Designing an antibody against a phage terminase small subunit

The target is the small subunit of a phage terminase from Ruminococcus, or possibly one domain of it.

Target sequence: MAKTKKNLSELRKAVDSCEPAKRELGIKLLDQLEYMEDLLSEYQKKIKAEGAIIEATNGNGFTVKTEHPASKAYAALIGKYNAMAKTVEDIILDSLQKSEGDELLEFLGGAKR

Starting antibody Fv: VH: QVQLVQSGAEVKKPGSSVKVSCKASGGSSRVYLYSWVRQAPGQGLEYLGWILEVNGIAKYNEKFKGRVTITADKSTSTAYMELSSLRSEDTAVYYCARLDFDLLSMEVDFYWGQGTMVTVSS VL: DVVMTQSPLSLPVTLGQPASISCRSSQSLLNSNGNNGLYWFQQRPGQSPRRLIYKASNRFSGVPDRFSGSGSGTDFTLKISRVEAEDVGVYYCMQEFQSPFTFGQGTKLEIK

Modelled complex:
């Protein structure tokens, strides 16, 4: 999370400047990314409190060490989250490639010139 | 690590042209803006212009009245600045710089080349 | 063109003491997103400029936290909380609000 920190509020501003169809898709993806961030945070808190390896009783009644369910959920979700974030990035980059001006300045500062 | 390596020093006569290259290595961003800045001996920094690599659009300081041309070659990660109709007051160290923009984090990094001395003398 | 005015132009400072450099623009650098298009750079003697601050107050990666930027609109400040010998050099502000981008005149920081 920290190494791949994303600025969703600034991304929403960038998506708002895209073409209407791309803007609608980007907004929906950003809503999902926000929800996924909440879930990832909850999983991290649980793993931190309980450890990534926990003890569970198998079908034979023996104690075994196993991966925390939140650790499995985190691993499954983080890949999908990153792929969805990349889709948002692709939407914005496509808009930038079609631009005819100081579009980088818009993303850096938000004003057209 | 990101590094910008510029071409070597040049000595030019008035009225000629110079083309300085800036080869970049490293960086994981998908949006790059190359800038050119110069510094005359004992003077401050003066901006020449920039180019956005992704679409090839460039902007120039109108002080130079079309004497400056900035280009970028994405396949070689190299930017170029050409200054024509050279005058003695164009004697300066010419720097390239690259803004690396991370679309997802909206963070920026900014890197400078080592500079290229261009001397214009008769 | 946006005119950038730095003060002081020469700043002798005692080691370990704070330093403050002012940069004023001829027009507001505040974008509609609430960001200021204002950078600070450091140029040590005989070296290329080096990044310090972007968007008025954000340190670039690897910049010591003794460097801080503040201000908005037309008035900006670079502060060094405790000057070290390696901080000697010329400091420039640059606006990235409007083409052509323009620099302040530079502030030469020296150890007295």
């Amino acid at each position: 999370m920290a190494k791949t920190k994303k600025n969703l509020s600034e991304l929403r501003k960038a998506v708002d400047s895209c073409e209407p169809a791309k803007r609608e898709l980007g907004i929906k993806l950003l809503d999902q990314l926000e929800y996924m961030e909440d879930l990832l945070s909850e999983y991290q808190k649980k793993i931190k409190a309980e450890g990534a390896i926990i003890e569970a009783t198998n079908g034979n009644g023996f104690t075994v060490k196993t991966e925390h369910p939140a650790s499995k959920a985190y691993a499954a979700l983080i890949g999908k989250y990153n792929a969805m974030a990349k889709t948002v990035e692709d939407i914005i980059l496509d808009s930038l490639q079609k631009s005819e001006g100081d579009e980088l300045l818009e993303f850096l500062g938000g004003a057209k010139r | 690590q990101v590094q910008l390596v510029q071409s070597g020093a040049e000595v030019k006569k008035p009225g000629s042209s110079v083309k300085v290259s800036c080869k970049a290595s490293g960086g994981s961003s998908r949006v790059y803006l190359y800038s050119w800045v110069r510094q005359a001996p004992g003077q401050g920094l003066e901006y020449l212009g920039w180019i956005l690599e992704v679409n090839g659009i460039a902007k120039y300081n109108e002080k130079f009245k079309g004497r400056v041309t900035i280009t970028a070659d994405k396949s070689t990660s190299t930017a170029y600045m050409e200054l024509s109709s050279l005058r003695s007051e164009d004697t300066a160290v010419y720097y390239c710089a690259r803004l690396d923009f991370d679309l997802l984090s909206m963070e920026v990094d900014f890197y400078w080349g080592q500079g290229t001395m261009v001397t214009v003398s008769s | 063109d946006v005119v950038m005015t730095q003060s002081p132009l020469s700043l002798p400072v005692t080691l370990g003491q704070p330093a403050s450099i002012s940069c004023r623009s001829s027009q507001s650098l505040l974008n509609s997103n609430g960001n200021n298009g204002l950078y600070w750079f450091q140029q040590r003697p005989g070296q290329s400029p080096r990044r310090l601050i972007y968007k008025a107050s954000n340190r670039f990666s690897g910049v010591p936290d003794r460097f801080s930027g503040s201000g908005s609109g037309t008035d900006f400040t670079l502060k060094i909380s405790r000057v070290e010998a390696e901080d000697v050099g010329v400091y420039y502000c640059m606006q990235e609000f409007q083409s052509p981008f323009t620099f302040g005149q530079g502030t030469k920081l020296e150890i007295k």

The site combines a stretch near the target's N-terminus, around K6 to L11, with the helices and loops from A85 onward, where hydrophobic and charged residues mingle. Antibody residues carry the prefix VH or VL and are numbered sequentially along each chain; all other residues belong to the target. Every structure and binding outcome here is computed rather than measured.

1. What happens with VH L33G, VH L99I, VH L103K and VL S32D? Of the original residues, only VH L103 makes steady contact, resting against target E89, I92 and L93. The set is predicted to destabilize the complex severely, so the starting design remains the parent. No reliable pose emerges. Lysine may suit that partly hydrophobic patch poorly, but the other substitutions could share the blame.

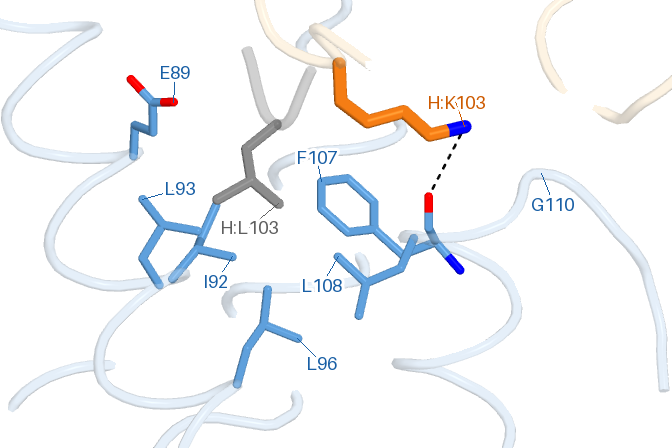
VH L103K near target E89, I92 and L93, with the old side chain gray, the new one orange and target residues blue. Throughout, dashed lines are the polar contacts of just the one model drawn; the text goes by what most predictions agree on, which may be fewer bonds.

2. How do VH N55P, VH I57L, VH L104V and VL N33T fare? VH N55 touches target Q97 and hydrogen-bonds to the S99 backbone, while VH I57 meets E100. VH L104 contacts K6, L11, A85 and E89 and bonds backbone to backbone with N7. VL N33 only grazes the target. This trial is predicted to be very harmful and is discarded. The pose is too uncertain to read, although proline cannot donate asparagine's hydrogen bond, which may contribute.

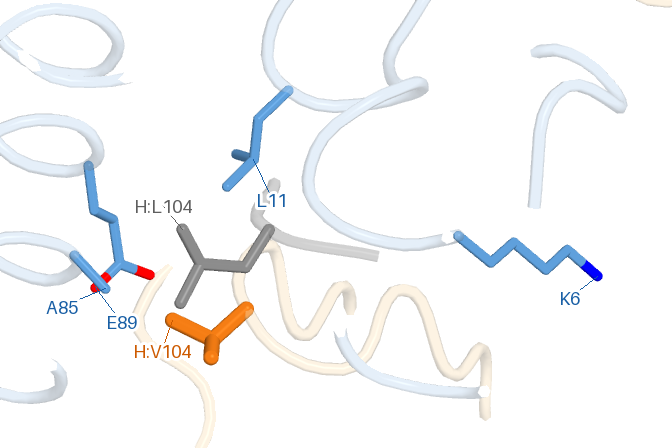
VH L104V with target K6, L11, A85 and E89.

3. What about VL N33H with VL Q98T? VL N33 brushes target E10, K13, E106 and G109, and VL Q98 has no lasting contact. The pair is predicted to stabilize the complex and enters the parent. VL H33 packs against and hydrogen-bonds to E106, while VL T98 stays clear. VL N31 gains bonds to the E106 and G110 backbones. These additions plausibly outweigh a lost salt bridge between VH K59 and target D102.

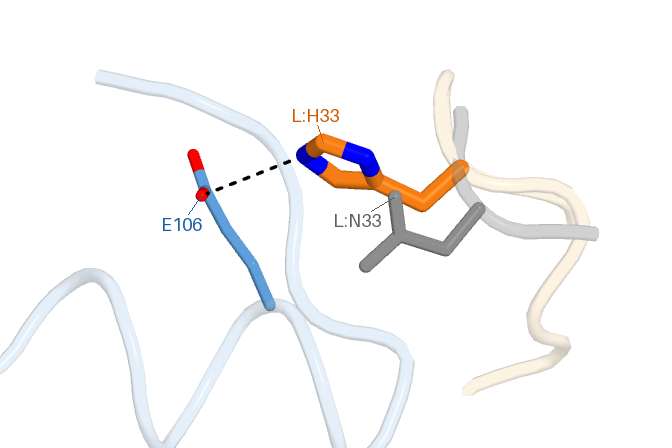
VL N33H beside target E106, with the old binder laid onto the new pose.

4. What follows from VH V31L and VL E96N? VH V31 touches target L96, and VL E96 touches L108 and bonds to the G110 backbone. Predicted to be helpful, both substitutions are carried forward. VH L31 spans target L93, L96 and L104, so its extra length probably fills the hydrophobic surface better. New hydrogen bonds may matter as much: VL N96 and VL Y39 reach the L108 backbone, and VL N35 reaches that of E106.

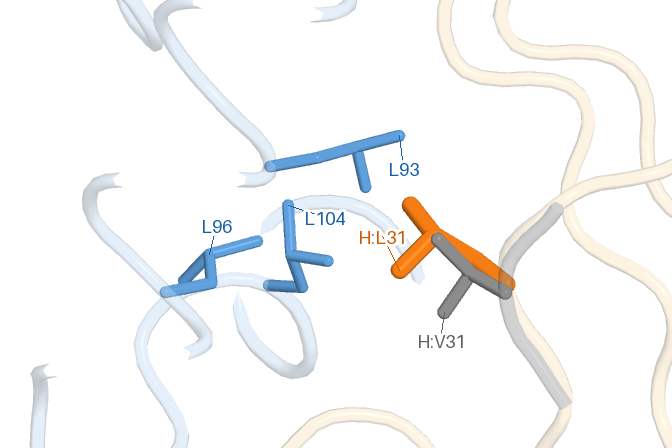
VH V31L with target L93, L96 and L104.

5. How does the complex respond to VH R30K, VH L31F, VH L52R and VL N36S? VH R30 forms salt bridges with target E89 and D90, and VH L31 lies on the leucine patch. VH L52 skims G101 and D102, and VL N36 skims G109. Strong destabilization is predicted, and the parent stands. VH F31 reaches further and VH R52 bonds to the G101 backbone, but VH K30 bridges only to D90, and VH L104 loses K6, N7 and L11. Those losses may outweigh the added packing.

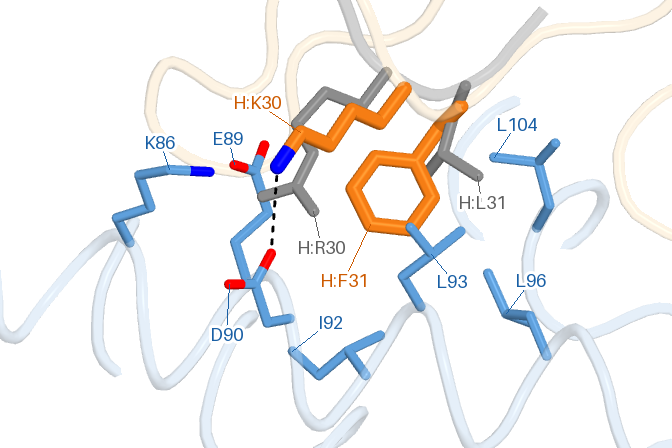
VH R30K and VH L31F with target E89, D90, L93, L96 and L104.

6. What do VH L104M and VH V108I do together? VH L104 sits among target K6, L11, A85 and E89, whereas VH V108 scarcely reaches L108. They are predicted to be harmful and are dropped. VH I108 now rests on target L108, but VH M104 gives up K6 and E89. VH R30 also loses its packing on E89, and VL N35 its bond to E106, so the cost may be spread across the interface.

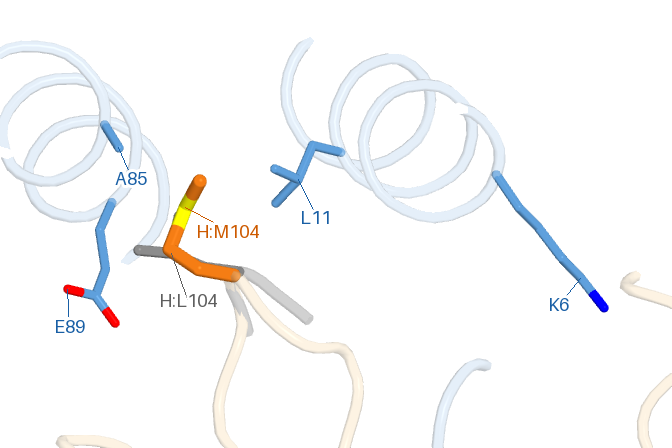
VH L104M with target K6, L11, A85 and E89.

7. And if VH V108I is paired with VH V54I? VH V54 contacts target Q97, and VH V108 lightly touches L108. This combination is predicted to be harmless but brings no gain, leaving the parent unchanged. VH I54 adds L93 and L96, and VH I108 settles against L108. The contacts do not explain why this extra packing earns nothing.

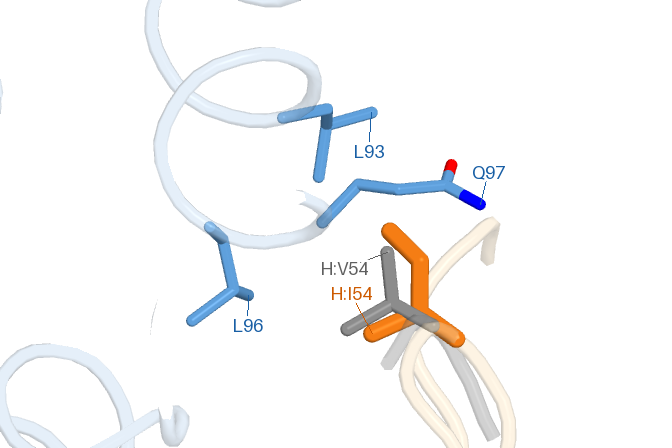
VH V54I with target L93, L96 and Q97.

8. What is the effect of VH S105N and VL F97H? VH S105 brushes target T4 through N7, while VL F97 lies against A111 and bonds to it backbone to backbone. The pair is predicted to destabilize the complex and is not kept. VL H97 retains that bond and touches G110. The VH N105 backbone bonds to N7, but VH L104 loses its own N7 bond and VH M106 leaves L11. A disturbed CDR-H3 is one possible cause, though neither substitution is tested alone.

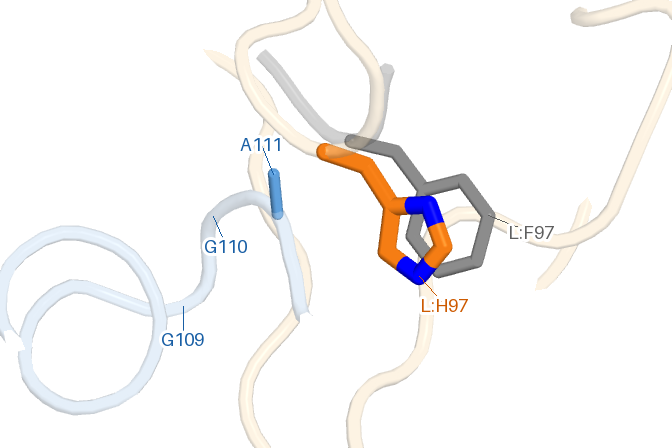
VL F97H with target G109, G110 and A111.

9. Where do VH L52A, VH V54I, VH L103I and VL G37A lead? VH V54 touches target Q97, and VH L103 touches E89 and I92. VH L52 only grazes G101 and D102, as VL G37 does L108 and G109. The set is predicted to stabilize the complex, giving a new parent. VH A52 meets target L104, VH I54 adds L93, and VH I103 adds L93 and F107, while VL A37 makes no steady contact. Some packing is lost elsewhere, but the hydrophobic surfaces probably fit better overall. No single substitution can take the credit.

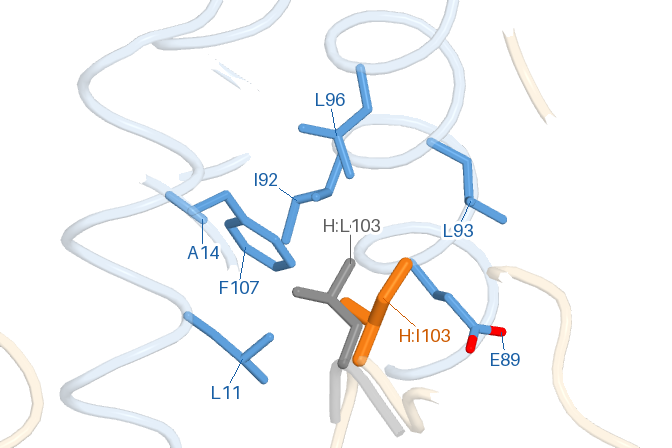
VH L103I with target E89, I92, L93 and F107.

10. What comes of VH F101W, VH D102E, VH I103Y and VH L104D, all in CDR-H3? VH F101 covers target F107 and L108, and VH D102 lies near the like-charged E89. VH I103 contacts E89, I92, L93 and F107, and VH L104 contacts K6, L11, A85 and E89. The changes are predicted to be very harmful, so none is retained. VH W101 keeps its partners, but VH Y103 loses I92. VH D104 forms a salt bridge with K6, yet forfeits leucine's packing and puts a negative charge beside E89, probably a poor exchange.

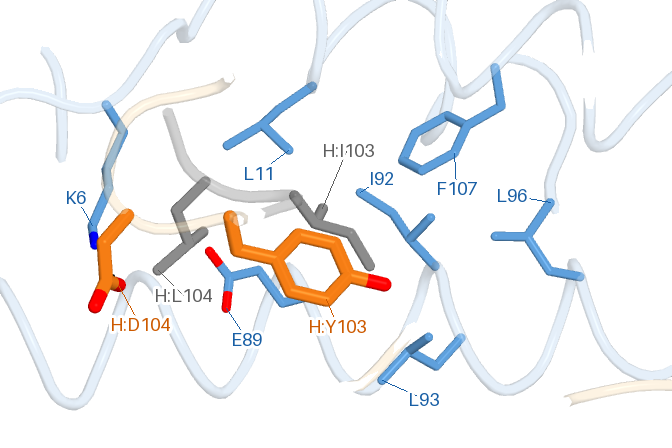
VH I103Y and VH L104D with target K6, L11, E89, I92 and F107.

11. How do VH I54Q, VH I57N, VH S105I and VL N96D compare with the parent? VH I54 rests on target L93 and Q97, and VH I57 on E100 and G101; the other positions make only glancing contact. Destabilization is predicted, and the parent is retained. VH Q54 hardly reaches Q97, VH N57 trades its packing for a bond to the S99 backbone, and VH I105 picks up K3. Reduced nonpolar contact from CDR-H2 is a plausible cause.

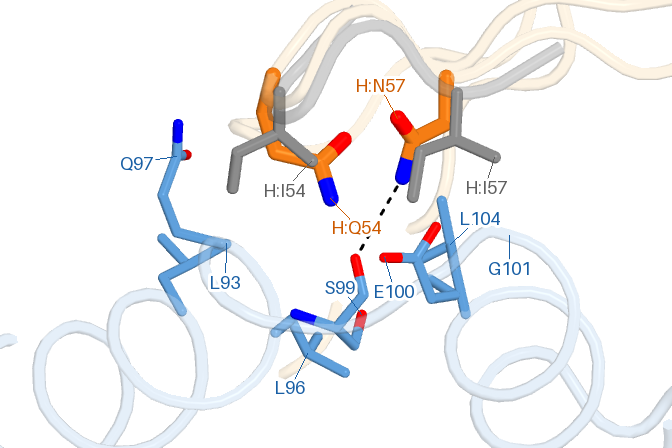
VH I54Q and VH I57N with target L93, Q97, S99, E100 and G101.

12. What does VH L104M do alongside VL S99T? VH L104 still contacts target K6, L11, A85 and E89, and VL S99 skims L105. Predicted stability is about the same, so neither is adopted. VH M104 exchanges K6 for V88 while keeping E89, and VH S105 gains contacts with K3 and N7. These may compensate for the loss of leucine better than the arrangement in trial 6.

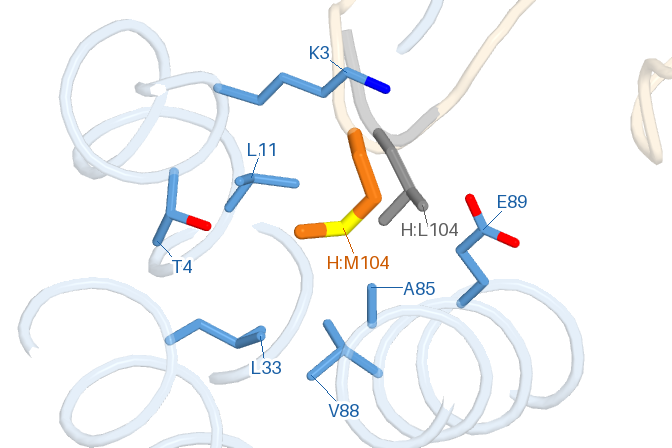
VH L104M with target K3, L11, A85, V88 and E89.

13. What if VH L104M accompanies VH I57V instead? VH L104 starts with the same partners, and VH I57 touches target E100 and G101. The pair is predicted to be harmless, without displacing the parent. VH M104 repeats its contacts from trial 12, and VH V57 keeps only G101, suggesting that packing on E100 is dispensable here.

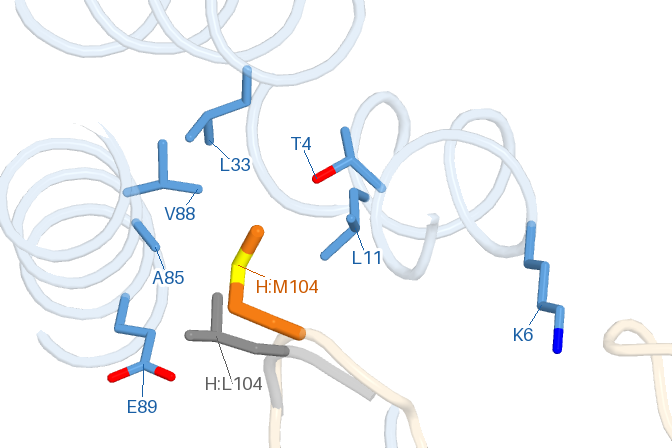
VH L104M with target K6, L11, A85, V88 and E89.

14. How do VH S28Y and VL F97N turn out? VH S28 has no steady partner, while VL F97 lies against target G110 and A111 and bonds to the A111 backbone. They are predicted to leave stability essentially unchanged, and the parent stays. VH Y28 remains off the target. VL N97 loses the packing but preserves the backbone bond, so an aromatic ring seems unnecessary there.

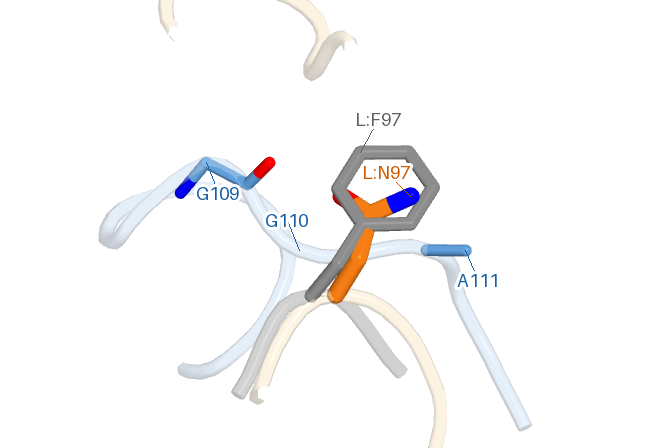
VL F97N with target G109, G110 and A111.

The best design is the one from trial 9, carrying VH V31L, VH L52A, VH V54I, VH L103I, VL N33H, VL G37A, VL E96N and VL Q98T. It is predicted to form a much more stable complex than the starting design, with moderate confidence in the modelled interface.

Final sequences: VH: QVQLVQSGAEVKKPGSSVKVSCKASGGSSRLYLYSWVRQAPGQGLEYLGWIAEINGIAKYNEKFKGRVTITADKSTSTAYMELSSLRSEDTAVYYCARLDFDILSMEVDFYWGQGTMVTVSS VL: DVVMTQSPLSLPVTLGQPASISCRSSQSLLNSHGNNALYWFQQRPGQSPRRLIYKASNRFSGVPDRFSGSGSGTDFTLKISRVEAEDVGVYYCMQNFTSPFTFGQGTKLEIK

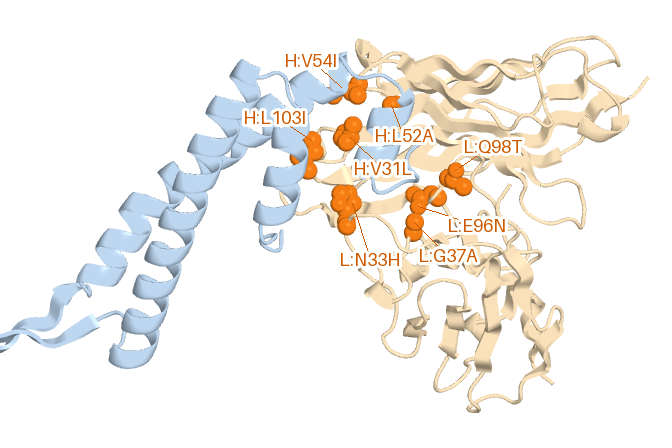
The whole final complex, with the target pale blue, the binder pale orange and side chains that differ from the start as orange spheres.

The predictions favor a binder that covers target I92, L93, L104, F107 and L108 with nonpolar side chains: leucine at VH 31, alanine at VH 52, isoleucine at VH 54 and VH 103, and the rings of VH W50 and VH F101. Leucine at VH 104 extends this surface to target L11 and A85, with methionine tolerated in some combinations.

Around that core, they favor VH R30 pairing with target E89 and D90, VH N55 bonding to the L96 and S99 backbones, and VL H33, which in the final model bonds to E10 and the F107 backbone. VL 97 holds target A111 through its backbone and appears less dependent on a large side chain.

They disfavor combinations that put charge at VH 103 or VH 104, polar residues at VH 54 and VH 57, or proline at VH 55. Because substitutions are always tried in groups, each of these preferences is an inference.